Engineer: The target is lachrymatory-factor synthase: MAEETQFKWEGKATAELKSTKPDQVWPFLEDFCSLHKWMPSLDTCYQVEGVKGQPGLIRYCSSTAASPDNPDQTTVNWVKEKLLTIDPINHCFSYEVLDNNMGFNSYVTTFKVIPINGGGCLIQWSFVCDPVQGWRYEDLASYIDSSLQFMAKKMEETLQHAI

The starting minibinder is: MKEEKMEKMRKKLRKRLKKLLKRSSSSSSSALYLIFFAELFEIFQEVFPDDDDFPSFSFSDLFEDLYEEFKELWKEMRKKR

Computed backbone of the complex, before any changes:
């Protein structure tokens, strides 16, 4: 009997920060347990285990949504994510999803901050995972791209206000 | 003019929200807020294609306010039959 090859979902989003240097952006991303400052889709983000800045650090991220069965009640969409690699010299890190209630399986993200000639930078968000039941690939890809674009704009605004 | 763009955005988001609520019969309905975030951002880009349409310092605040508004609308629309 022939084994059927399982598809993986893979994608990459990029956002450009035209006037912002990599060293200005990296600290925001490096602070693994502060993601909710940059992503309004998250209500909370905090450390569960491990040491800040080191592989093995685990964060808990969540958002509150209206219950499907009772709109006066809320449900919590949550995920636990483990930092796998972090390279502050090359501005790159990766993490995996350990557990969640949203259907993500075998999910790994890699972030990179890449310098641009002329003084700006790019943020790259790459992912690989099993297909998410009940989703289209485009649903996940669009969420990641939109999230990254928002994060880049908010980081630029934050740096401008920090004169 | 800014008020017109906001009303246009609200109309577009109500339409997309209705589609998302019809999908809520799937077992992944708890993740619909993630899809909703992307829908809001896409419509935001359609209505405000350039930063010239609003002050750059207010983009994130405006987006966050709209996102909270539509989370509340989601609750209201689910209360209806």

Where do they meet?

Analyst: The binder's second helix lies against target Trp135, Tyr143 and Phe150, and its third reaches from target Lys154 to the Pro68 loop. All structures and binding effects here come from prediction, not laboratory measurement.

Engineer: The first step changes binder arginine 23 to lysine and phenylalanine 37 to glutamate. Arg23 forms a salt bridge with target Asp139; Phe37 nestles among target Pro40, Tyr143 and Phe150. Is predicted binding enhanced?

Analyst: No, greatly diminished, with no reliable placement. Burying a charge among those rings is probably costly, though Lys23 may contribute.

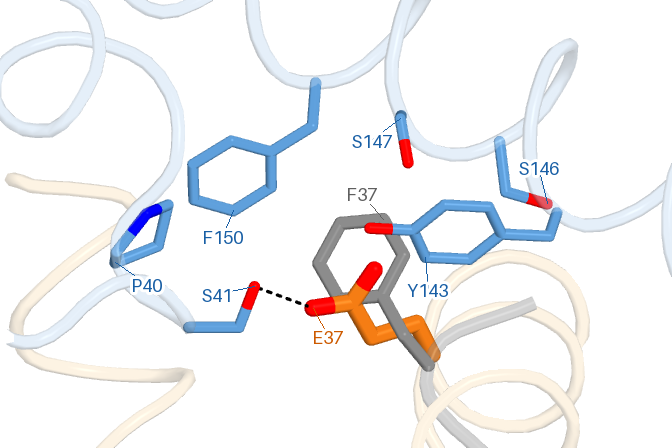
Phenylalanine 37 to glutamate near target Pro40, Tyr143 and Phe150, with the old side chain gray, the new orange and target residues blue. Throughout, dashed lines are the polar contacts of just the one model drawn; the text counts only contacts that most of the models share.

Engineer: Next, isoleucine 35 to leucine and lysine 71 to phenylalanine. Ile35 touches target Asp139; Lys71 has no stable partner. Is modelled binding more or less avid?

Analyst: Less avid, it seems. Leu35 keeps its contact and Phe71 reaches target Ala66 and Pro71, but the binder shifts, perhaps costing it as Phe37 leaves target Tyr143 and Ser146.

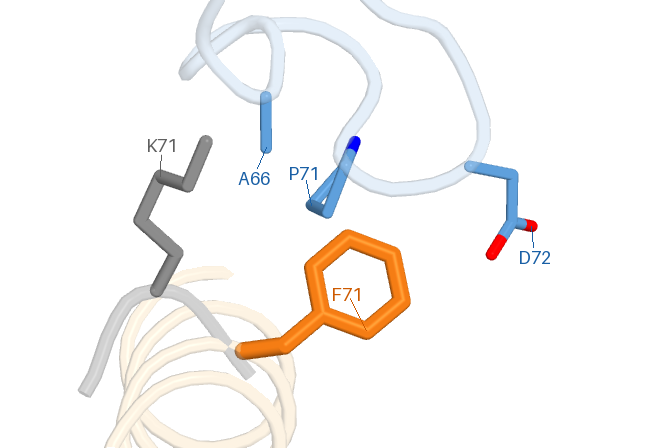
Lysine 71 to phenylalanine near target Ala66 and Pro71, with the old binder overlaid on the new pose.

Engineer: Take alanine 31 to phenylalanine and phenylalanine 41 to tyrosine. Ala31 meets target Trp135; Phe41 meets target Ser146, Gln149 and Phe150. Do these compromise predicted binding?

Analyst: No, it's an improvement, and becomes the baseline. Both keep their partners. Phe31 may cover more of the tryptophan, while Tyr41's hydroxyl may suit its partly polar surroundings.

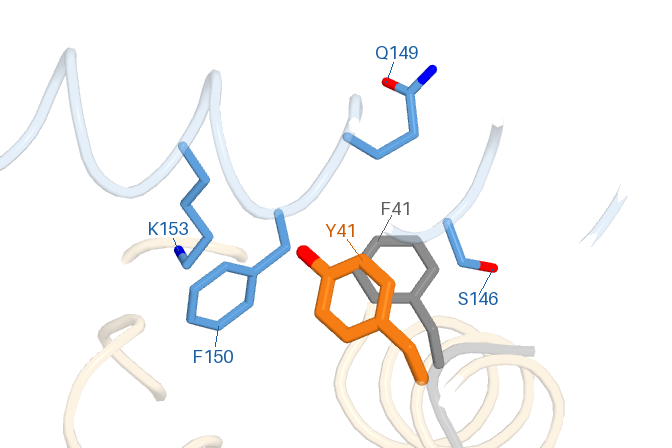
Phenylalanine 41 to tyrosine beside target Ser146, Gln149 and Phe150.

Engineer: Now lysine 71 to leucine and lysine 75 to arginine. Lys71 currently touches target Ala66; Lys75 pairs with target Asp72. Is computed binding enhanced?

Analyst: Yes, enhanced, and both carry forward. Leu71 rests on target Ala66 and Pro68. Arg75 trades the salt bridge for hydrogen bonds to the backbone of target Ser67 and Pro68. Together they plausibly hold that loop better.

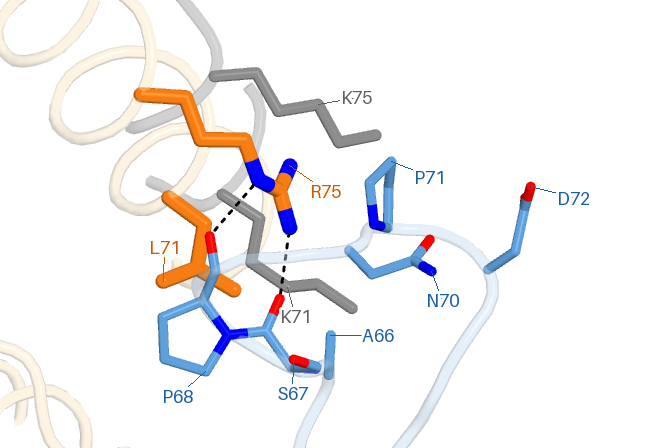
Lysine 75 to arginine and lysine 71 to leucine along target Ala66, Ser67, Pro68 and Pro71.

Engineer: What about arginine 23 to lysine, phenylalanine 37 to glutamate and leucine 71 to lysine? The outgoing residues contact target Asp139, the Tyr143 pocket and Pro68, respectively. Is expected binding more or less avid?

Analyst: Far less, again without a dependable pose. The buried glutamate remains my suspect, though it isn't isolated.

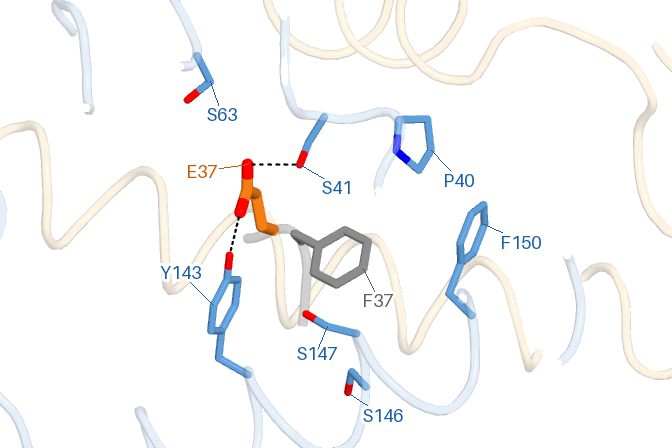
Phenylalanine 37 to glutamate among target Pro40, Tyr143 and Phe150.

Engineer: Consider serine 26 to asparagine and leucine 71 to tryptophan. Ser26 grazes target Gly134; Leu71 spans target Ala66 and Pro68. Is predicted binding compromised?

Analyst: Yes, it is. Asn26 finds no lasting partner, Trp71 keeps only Pro68, and binder Ser29 loses its hydrogen bonds. Both steps putting a ring at 71 rank lower, hinting that leucine's size fits better.

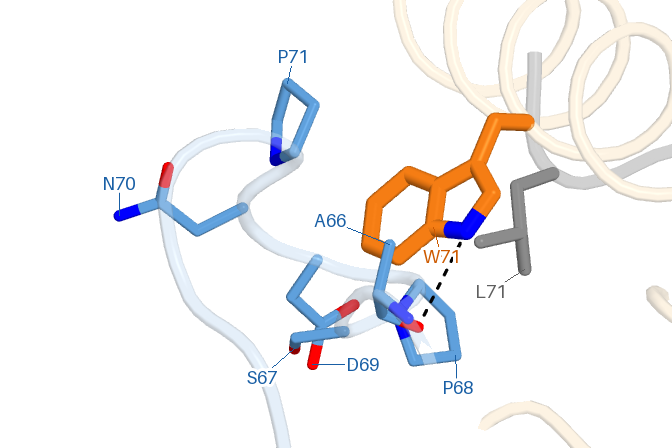
Leucine 71 to tryptophan beside target Ala66 and Pro68.

Engineer: Then arginine 23 to phenylalanine, tyrosine 33 to glycine and glutamate 42 to aspartate. Arg23 pairs with target Asp139, Tyr33 covers target Ser41, Ser63 and Ala65, and Glu42 hydrogen-bonds to target Ser142. Is modelled binding enhanced?

Analyst: No, sharply diminished, with no trustworthy pose. Losing a charge pair, putting flexible glycine in a helix and shortening a hydrogen-bonding side chain could each matter.

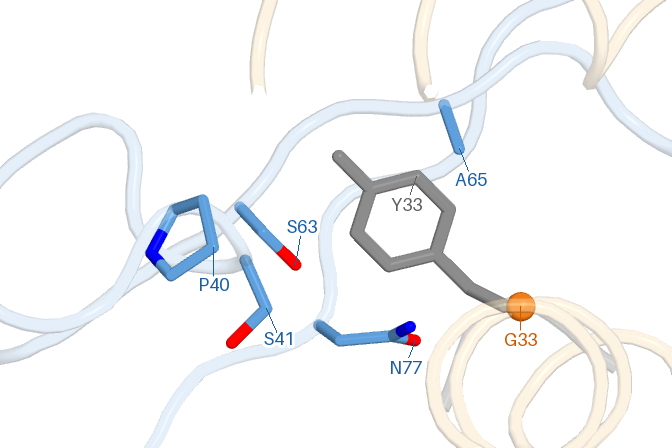
Tyrosine 33 to glycine near target Ser41, Ser63 and Ala65.

Engineer: Ser30 sits against target Asn77 and Met102, and Tyr41 against target Ser146, Gln149 and Phe150. After serine 30 to leucine and tyrosine 41 to glutamine, is computed binding more or less avid?

Analyst: Much less, it seems. Leu30 adds target Trp135, and Gln41 hydrogen-bonds to target Ser146 and Ser147 but leaves Gln149. Binder Arg23 loses its salt bridge. The new contacts apparently cannot offset the lost ring and charge pair.

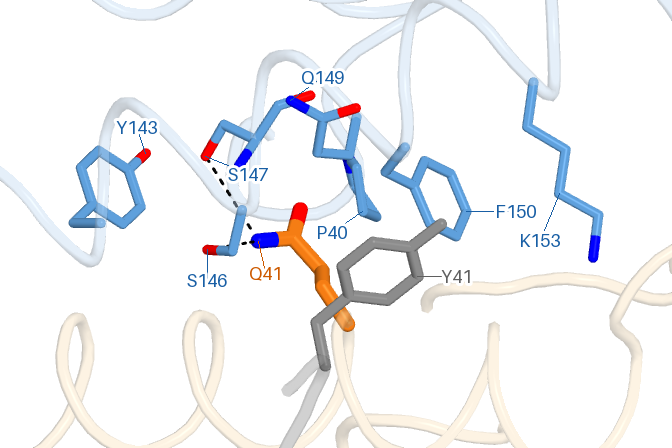
Tyrosine 41 to glutamine beside target Ser146, Ser147 and Phe150.

Engineer: Do serine 25 to leucine and isoleucine 35 to proline compromise predicted binding? Ser25 has no steady partner; Ile35 leans on target Asp139.

Analyst: Yes, severely. Neither newcomer holds a contact. Proline lacks the backbone hydrogen a helix needs, so it probably distorts this central one.

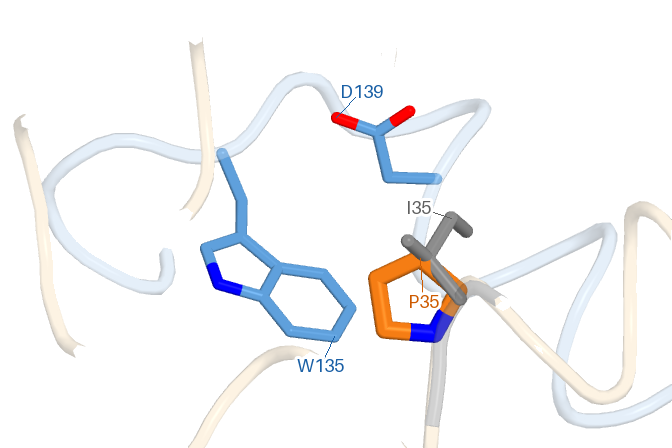
Isoleucine 35 to proline near target Trp135 and Asp139.

Engineer: Next come alanine 38 to asparagine and tyrosine 67 to histidine. Ala38 contacts target Tyr143 and Ser146; Tyr67 brushes target Ala65 and Ala66. Is expected binding enhanced?

Analyst: No, greatly diminished. Asn38 hydrogen-bonds to Ser146 but swaps Tyr143 for Ser142 on the target, and His67 only skims Ala66. Position 38 may be too tight for a larger polar group.

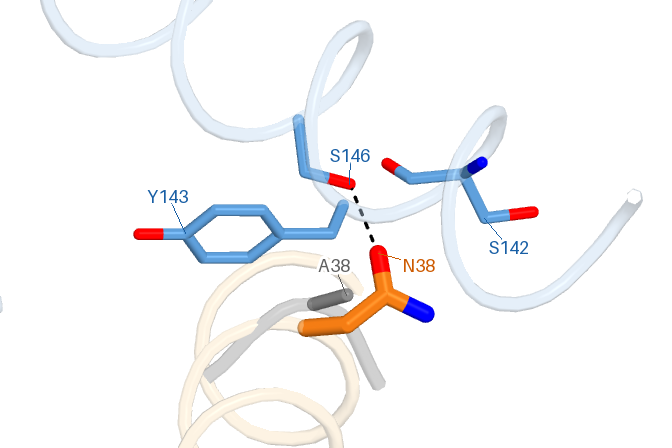
Alanine 38 to asparagine against target Ser142, Tyr143 and Ser146.

Engineer: Take serine 29 to proline, phenylalanine 31 to leucine and serine 56 to phenylalanine. Ser29 hydrogen-bonds to target Thr75 and Asn77, Phe31 covers target Trp135 and Asp139, and Ser56 hydrogen-bonds to target Glu157. Is modelled binding more or less avid?

Analyst: Far less, it seems. Pro29 keeps only target Pro68, Leu31 touches target Val132 and Trp135, and Phe56 lies across target Phe150, Lys153, Lys154 and Glu157. Lost hydrogen bonds or the smaller residue at 31 could be responsible.

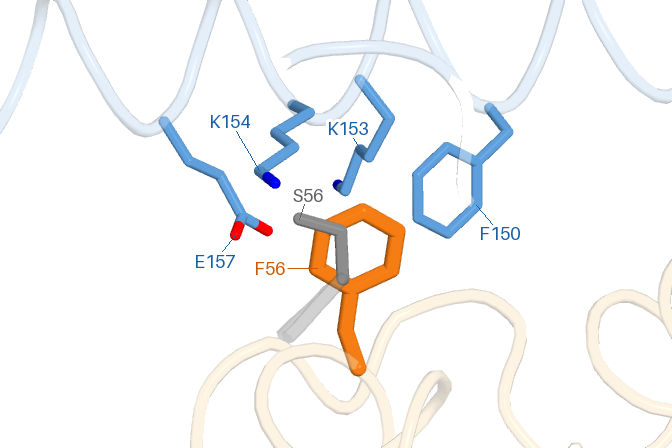
Serine 56 to phenylalanine by target Phe150, Lys154 and Glu157.

Engineer: Now serine 27 to tyrosine, aspartate 53 to glutamate and tryptophan 74 to tyrosine. Ser27 and Trp74 graze target Pro68; Asp53 has no regular partner. Is predicted binding compromised?

Analyst: No, it's an improvement, and the new baseline. Tyr74 settles onto Pro68, Tyr27 only brushes it, and Glu53 stays free. Ring-on-proline packing may help. Binder Ser29 and Ser30 lose their hydrogen bonds to target Asn77, so those look dispensable.

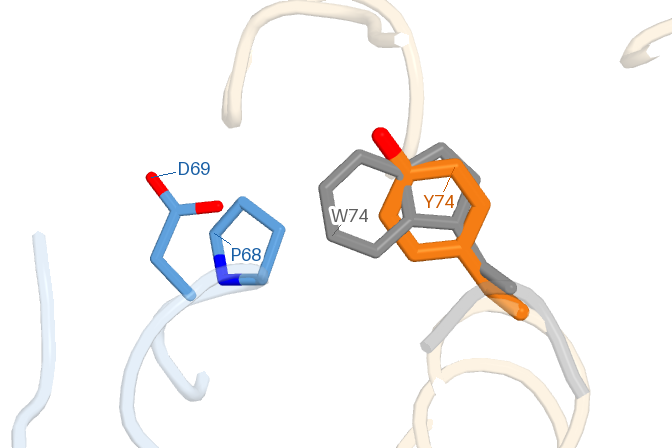
Tryptophan 74 to tyrosine beside target Pro68 and Asp69.

Engineer: How about tyrosine 41 to glutamine, serine 56 to phenylalanine and arginine 81 to glutamine? Tyr41 meets target Ser146, Gln149 and Phe150, Ser56 bonds to target Glu157, and Arg81 is unengaged. Is computed binding enhanced?

Analyst: No, diminished. Gln41 drops Gln149, Phe56 trades hydrogen bonds for packing, and Gln81 stays unengaged. Glutamine at 41 again accompanies a decline, suggesting a ring belongs there.

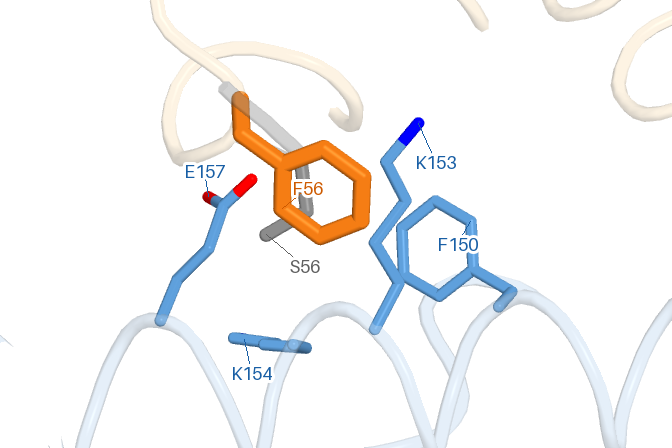
Serine 56 to phenylalanine near target Lys153, Lys154 and Glu157.

Engineer: Gln45 has no stable contact, and Ser56 still bonds to target Glu157. After glutamine 45 to leucine and serine 56 to phenylalanine, is expected binding more or less avid?

Analyst: Apparently neither, so the baseline stays. Leu45 remains free, and Phe56's broader packing, adding target Lys153, may repay the lost hydrogen bonds. That points to its companion substitutions in the earlier declines.

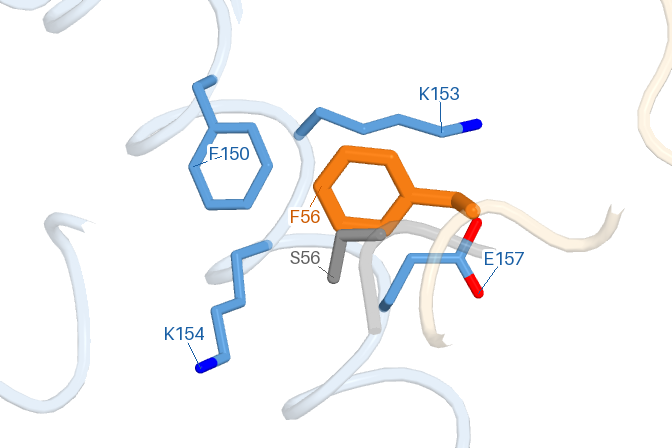
Serine 56 to phenylalanine against target Phe150, Lys153 and Glu157.

Engineer: Combine glutamine 45 to leucine and serine 56 to phenylalanine with isoleucine 35 to threonine, where Ile35 touches target Asp139. Is predicted binding compromised?

Analyst: No, it matches the baseline, which stands. Thr35 touches target Trp135 instead, and the other two behave as before. Isoleucine seems inessential here.

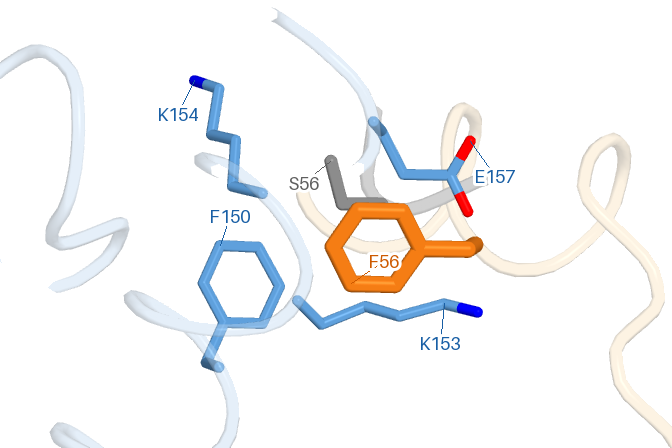
Serine 56 to phenylalanine alongside target Phe150, Lys154 and Glu157.

Engineer: Which design is best overall?

Analyst: The one from step twelve, with a confidently modelled interface and predicted binding far better than the start. It carries Tyr27, Phe31, Tyr41, Glu53, Leu71, Tyr74 and Arg75: MKEEKMEKMRKKLRKRLKKLLKRSSSYSSSFLYLIFFAELYEIFQEVFPDDDEFPSFSFSDLFEDLYEEFLELYREMRKKR

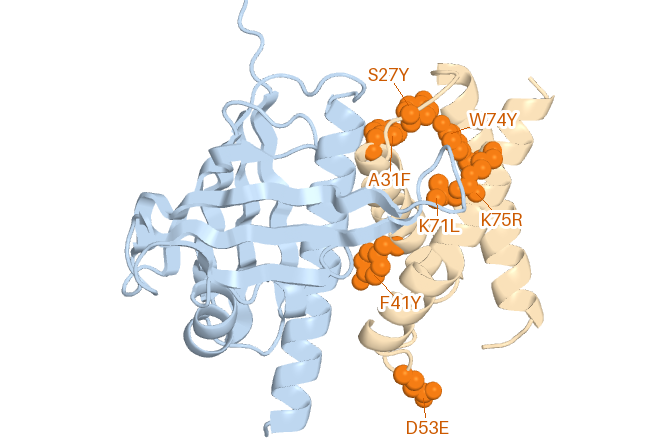
The final complex, with the target pale blue, the binder pale orange and substituted side chains as orange spheres.

Engineer: What does this target want from a binder?

Analyst: Substitutions came in groups, so individual roles are inferred. The predictions favor an aromatic second helix: Phe31 on target Trp135, Tyr33 on target Ala65, Phe37 between target Pro40, Tyr143 and Phe150, and Tyr41 by target Gln149, with small Ala38 among them. They favor Arg23 pairing with target Asp139, and Leu71, Tyr74 and Arg75 holding the target's Pro68 loop. Binder position 56 tolerates serine or phenylalanine. They disfavor charge at 37, glycine at 33, proline at 35, asparagine at 38, glutamine at 41 and bulky rings at 71.